# A nanobody against a Streptomyces DUF5666 protein

Target, a DUF5666 domain-containing protein from Streptomyces sp. t39: MAVVHLGHHQAPAVGTTIDRVHAGATVSATVTLRSIRPTHSGRAAGVVTALAGGKSTIVTFSADAYRRHARILTPGTRLIVRGQVTDIDRQRVLDVRAAVEVTV

Starting nanobody: QVQLQESGGGLVQPGGSLRLSCAASGSTSSIYVMGWYRQAPGKQRELVAAIFSDGSTHYADSVKGRFTISRDNAKNTVYLQMNSLKPEDTAVYYCTAEDTSGGDRYWGQGTQVTVSS

Backbone model:
């Protein structure tokens, strides 16, 4: 798997970067979805940017989370995401478990 | 299937307070997030506050420090305490819930909040 560089502002509402949040922590953030792609076994991965910082962060979705949120996972959409910070191949990512649209 | 019933809206002066309630009934065990959106005339519905099944909360920047979302799990009821109300808070407030099983989203009918001198 290719490793993608992570951006800032993964911490809940306080503006802390994902690199400064320990793995295992659960956080929420207001983001813009920049890309989303299916990966394998119904899972997906994408890129988000924080509204304030513009830095990119990798997000992952389990098959169930992707299916639940498919209708709102359109590039350009402003979201509140909640998930667990994890490391994949030494890359810090946000494994999203819940998402809601900022506007409807 | 989930039904949501809002209450607590009304007319209030700037600086005043209101408490909105949203009672959920039906098949509520799979709900993973409940929240409030609001819609002012001519605008899209916007998120005001959300409360997740683990108890964590999120607020729009425009309401942080003034509004508090909470949940009474025994009653399946979510509350929005709105303090220091401003005219720009005038809107219809909608309760919403989302479940895990099919991505279904449920909406209440809305309750009007008007902040005016």

The site comprised target strands bearing R82 and A98–E101, a helix bearing R67, R68, H69 and R71, and the tail, V102–V104. The nanobody's framework lay along the tail, CDR2 faced R82, and CDR1 and CDR3 reached the helix. Residues are numbered sequentially along each chain, without an antibody scheme.

All structures and binding outcomes here were computed, not measured. Each variant was made from and compared with the best design so far, called the reference.

## The strands and the edge of the helix

F52Y was predicted to leave binding about the same, and the reference was kept. In CDR2, F52 had rested against target R82 and A98, whereas tyrosine retained only A98. Its added hydroxyl found no hydrogen-bonding partner on the target, so it apparently offered no advantage.

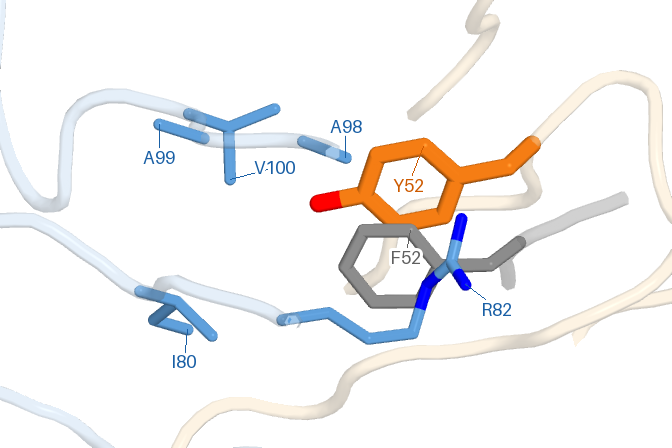
F52Y near target R82 and A98, with the old side chain gray, the new one orange and target residues blue. Each close-up shows one of several predicted models, with close polar atoms joined by dashes; the text follows the consensus of the predictions, so the two can differ.

E98K, in CDR3, was predicted to strengthen binding greatly and became the reference. Glutamate had formed a salt bridge with target R71; lysine instead hydrogen-bonded to the backbone of target A99. Binder Y32 gained contact with target R68, and binder R105 no longer crowded the like charge of target R71. The backbone bond and the relief of repulsion probably outweighed the lost salt bridge.

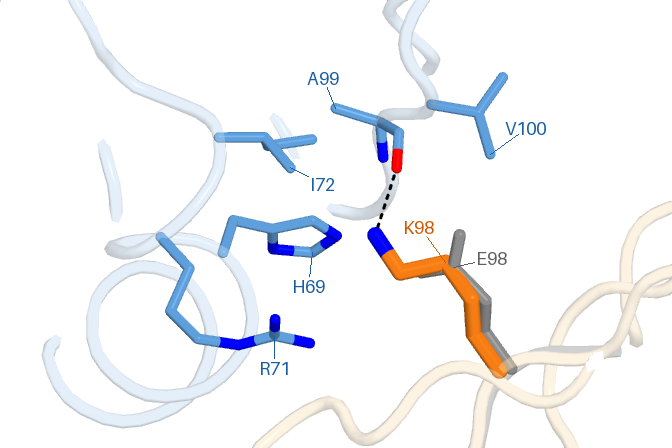
E98K with target H69, R71, A99 and V100.

Y32V/S56L was expected to hurt badly. Y32, in CDR1, had lain against target R68, H69 and A98 and hydrogen-bonded to H69, while S56, in CDR2, had hydrogen-bonded to target R82. Neither new side chain could supply such a bond. The variant could not be placed reliably on the target, and the blame could not be divided.

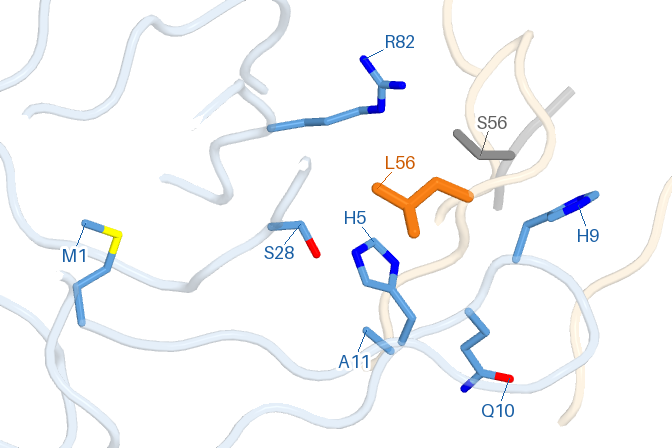
S56L with nearby target residues, including S28 and R82.

S56Y/S101R was expected to enhance affinity and was carried forward. Y56 gave up the serine's hydrogen bond but spread against target H5, S28 and R82. Binder position 101 made no lasting contact as either serine or arginine. The ring's broader surface was the likelier source of the gain, although neither substitution was tested alone.

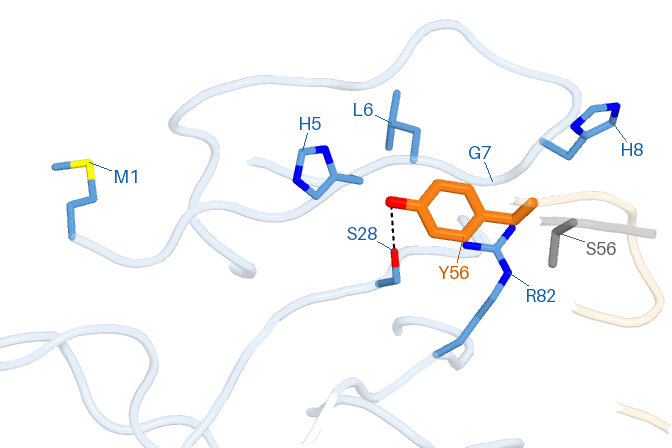
S56Y with target H5, S28 and R82.

Y32I/F52I was far inferior by the score. It removed the ring that met target R68, H69 and A98 and the ring that met target R82 and A98. No dependable binding arrangement emerged, perhaps because branched side chains covered these surfaces less well than flat rings.

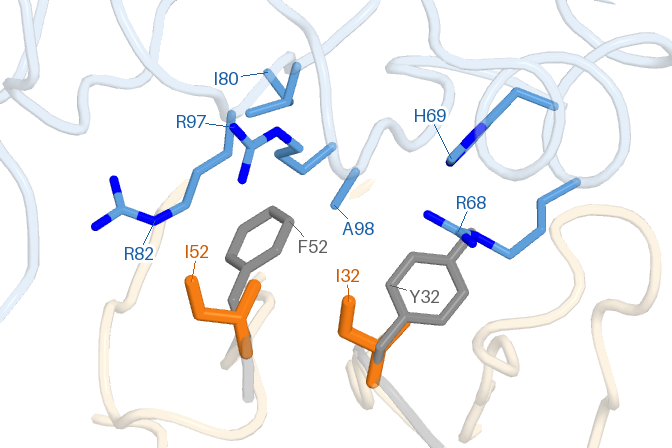
Y32I/F52I laid onto the earlier design's pose, with target R68, H69, R82 and A98.

## CDR3 along the helix and CDR2 around target R82

K98R/G103V was predicted to strengthen binding and became the reference. Where lysine had bonded to the backbone of target A99, arginine bonded to that of target R68 and lay against target H69. V103, like the glycine before it, only grazed the helix. Binder Y32 gained a hydrogen bond to target R68, and the backbone of binder T100 and R101 bonded to target R67. CDR3 seemed better seated, though either substitution could have contributed.

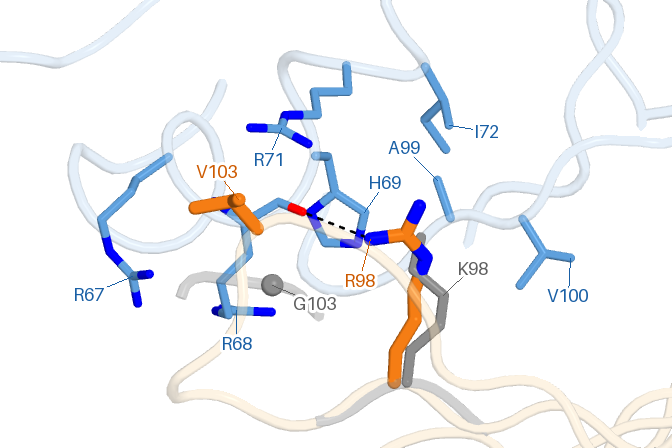
K98R/G103V with target R67, R68, H69, R71 and A99.

For F52S/Y56T, a large reduction in affinity was expected. Binder F52 and Y56 had both contacted target R82, also covering target A98 and S28, respectively. With small polar residues in their place, the complex could not be modelled with confidence. Lost surface coverage was a plausible cause.

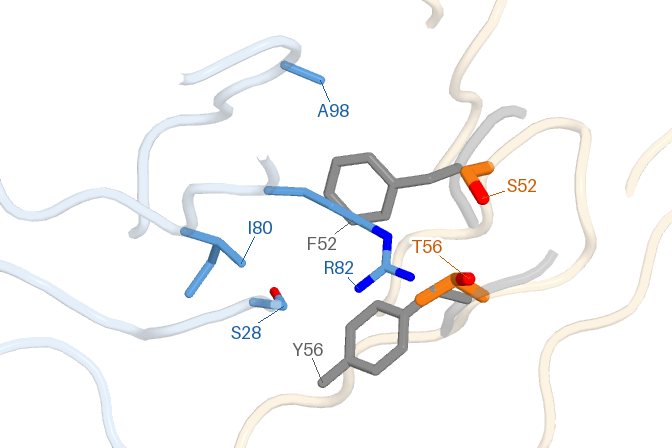
F52S/Y56T laid onto the earlier design's pose, with target S28, I80, R82 and A98.

Y56D/R98Y was predicted to weaken binding sharply. D56 formed a salt bridge with target R82 but lost the tyrosine's contact with target S28. Y98 rested on target V100, abandoning the arginine's contacts with target R68 and H69, and binder Y32 and T100 lost hydrogen bonds to the helix. The new salt bridge evidently could not compensate.

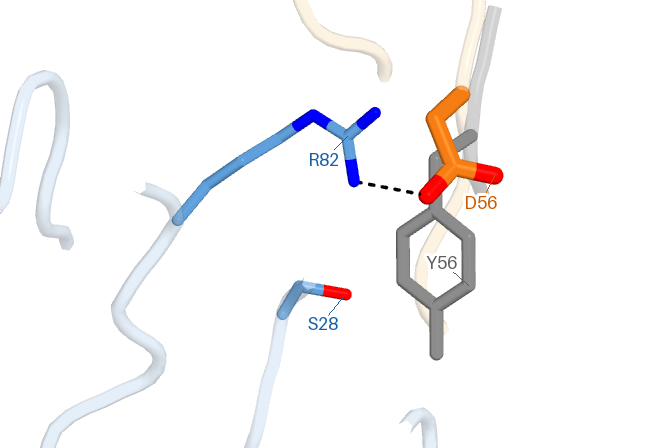
Y56D with target S28 and R82.

T100E/D104K was also expected to hurt considerably. Binder E100 kept the threonine's backbone bond to target R67 and its contact with target R68. Binder D104, however, had formed a salt bridge with target R71, and K104 had no stable partner. Reversing the charge beside an arginine-rich helix was the more obvious suspect, but it was not isolated.

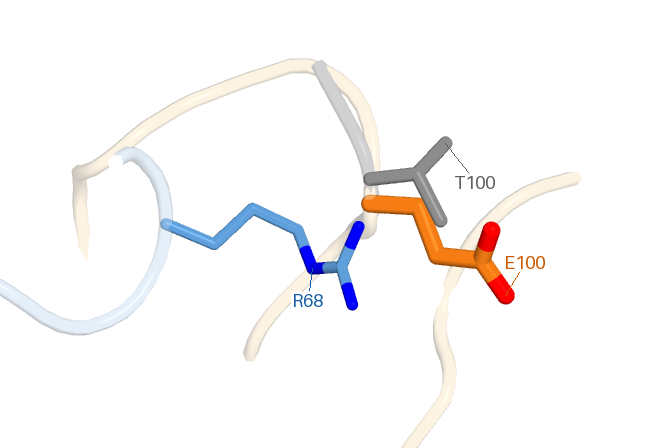
T100E with target R68.

## CDR1 and its neighbors at the helix

Y32T/T100E ranked far below the reference by the score. T32 kept none of the tyrosine's hydrogen bonds or packing, probably being too short to reach. Binder E100 still touched target R68, but the backbone bond from this position to target R67 was lost. Despite the nearby arginines, glutamate again formed no salt bridge.

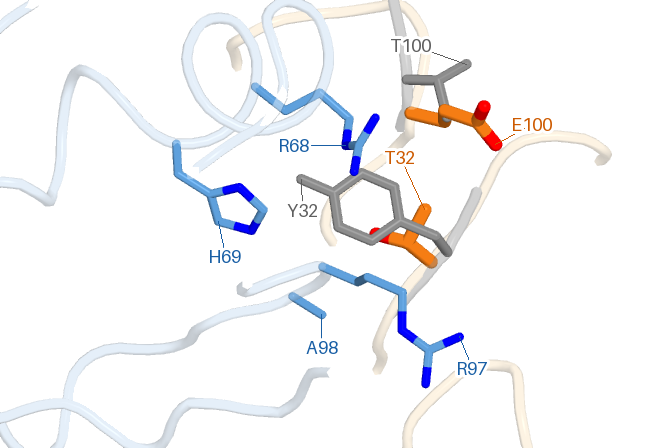
Y32T/T100E with target R68, H69, R97 and A98.

Y32Q/R98E was expected to reduce affinity greatly. Q32 merely brushed target R68, R97 and A98, without the tyrosine's hydrogen bonds. E98 traded the arginine's contacts for the original salt bridge to target R71, and binder R105 again crowded R71. This recurrence suggested that glutamate here brought the two positive charges together.

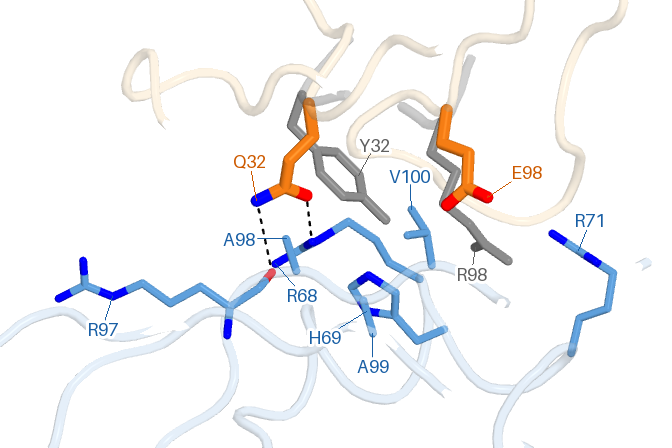
Y32Q/R98E with target R68, H69, R71 and A98.

R98L alone was predicted to weaken binding substantially. Leucine could not reproduce the hydrogen bond to the backbone of target R68, lost contact with target H69, and only skimmed target A99 and V100. Binder Y32 also lost its bond to R68. Together with the earlier variants, this pointed to a preference for a long, positively charged hydrogen-bond donor.

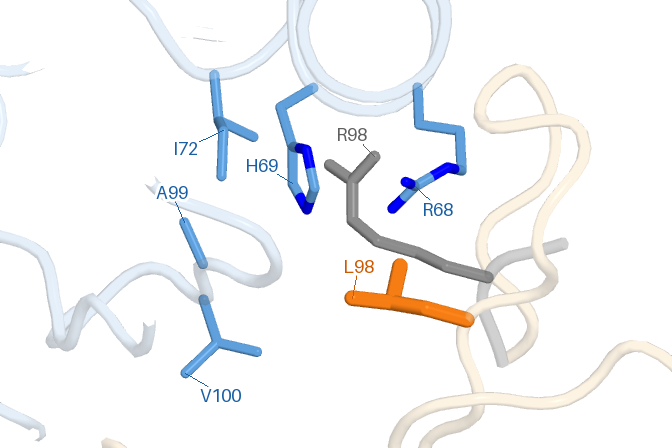
R98L with target R68, H69, A99 and V100.

A large loss of affinity was expected for Y32W/V103L. Binder L103 made fuller contact with target R68 and R71 than valine had. W32, however, lay against target A98, A99 and V100, leaving the helix and the tyrosine's hydrogen bonds behind. Binder R98 and T100 also lost helix contacts, so the leucine's added packing was apparently insufficient.

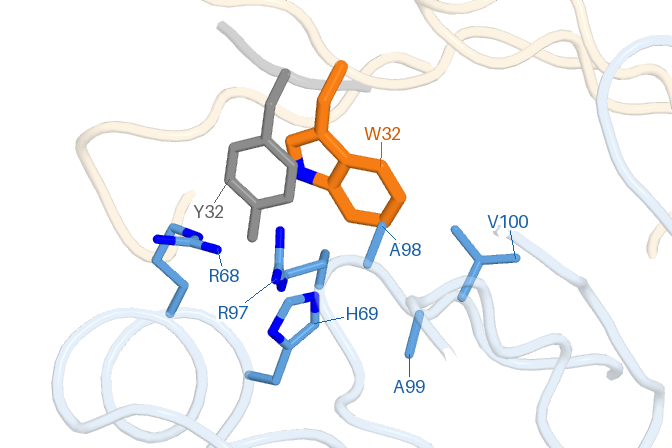
Y32W with target R68, H69, A98, A99 and V100.

## Charged and aromatic residues across the interface

D54E/R105L was predicted to weaken binding markedly. In CDR2, E54 preserved the aspartate's salt bridge with target R82. L105 lost the arginine's salt bridge with target E101 and made no persistent contact, while binder R101 and G102 lost backbone bonds to target R67. Losing R105 may have unsettled CDR3, although a cost from the longer acid could not be excluded.

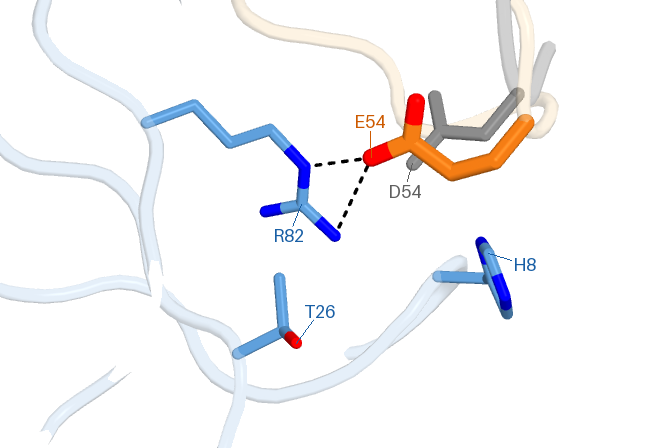
D54E with target H8, T26 and R82.

Y32W by itself was expected to hurt severely. Tryptophan touched target H69, A98 and A99 but lacked the tyrosine's hydrogen bonds to R68 and H69. Binder R98 also lost contact with H69. An aromatic ring was therefore not enough; tyrosine's particular shape and hydroxyl probably both mattered.

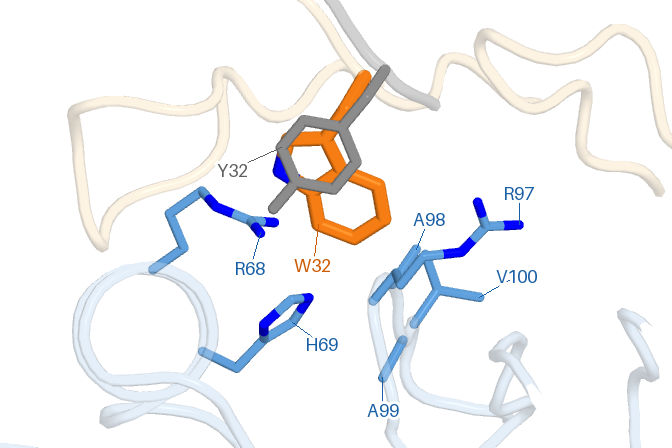
Y32W with target R68, H69, A98 and A99.

D54L/Y56W was much inferior by the score and yielded no trustworthy pose. Leucine removed the charge that had paired with target R82, while tryptophan enlarged the ring that had met target S28 and R82. Either the missing salt bridge or the added bulk could have been responsible.

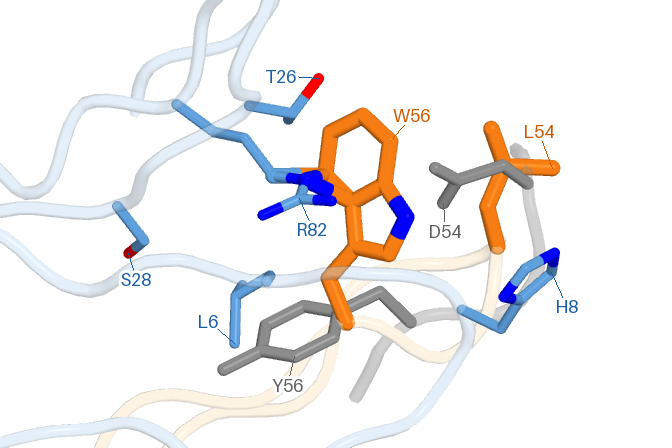
D54L/Y56W with target T26, S28 and R82.

## What the predictions favor

The best design was the reference established by K98R/G103V. It differed from the start by S56Y/E98R/S101R/G103V, had a confidently modelled interface, and was predicted to bind far more strongly.

Final nanobody: QVQLQESGGGLVQPGGSLRLSCAASGSTSSIYVMGWYRQAPGKQRELVAAIFSDGYTHYADSVKGRFTISRDNAKNTVYLQMNSLKPEDTAVYYCTARDTRGVDRYWGQGTQVTVSS

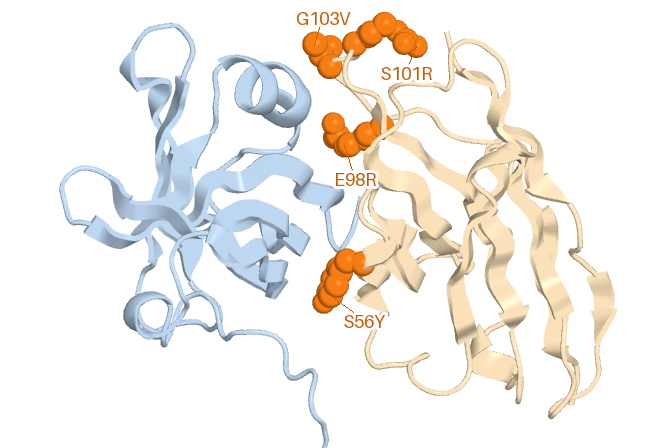
The final complex, with the target pale blue, the binder pale orange and side chains that differ from the start as orange spheres.

At the target helix, the predictions favored tyrosine at binder position 32 and arginine or lysine at 98, where single substitutions gave the clearest evidence. Around them, the backbone of binder residues 100–102 bonded to target R67, binder D104 paired with target R71, and binder R105 paired with target E101. Binder R101 and V103 were carried along without separate evidence for their side chains.

Around target R82, the predictions favored phenylalanine or tyrosine at binder position 52, an acid at 54 and tyrosine at 56, though the last two preferences rested on combined substitutions. Framework residues Y37, Q44, R45, L47 and W107 held the target's E101–V104 stretch and were never varied.

The predictions argued against replacing binder Y32, shrinking the CDR2 rings, removing the charges at binder positions 54, 104 and 105, or placing an acidic or hydrophobic residue at 98. Although the site was rich in arginine, no variant that added an acid improved on its reference. Aromatic packing and hydrogen bonds involving backbone atoms appeared to matter alongside well-placed charge.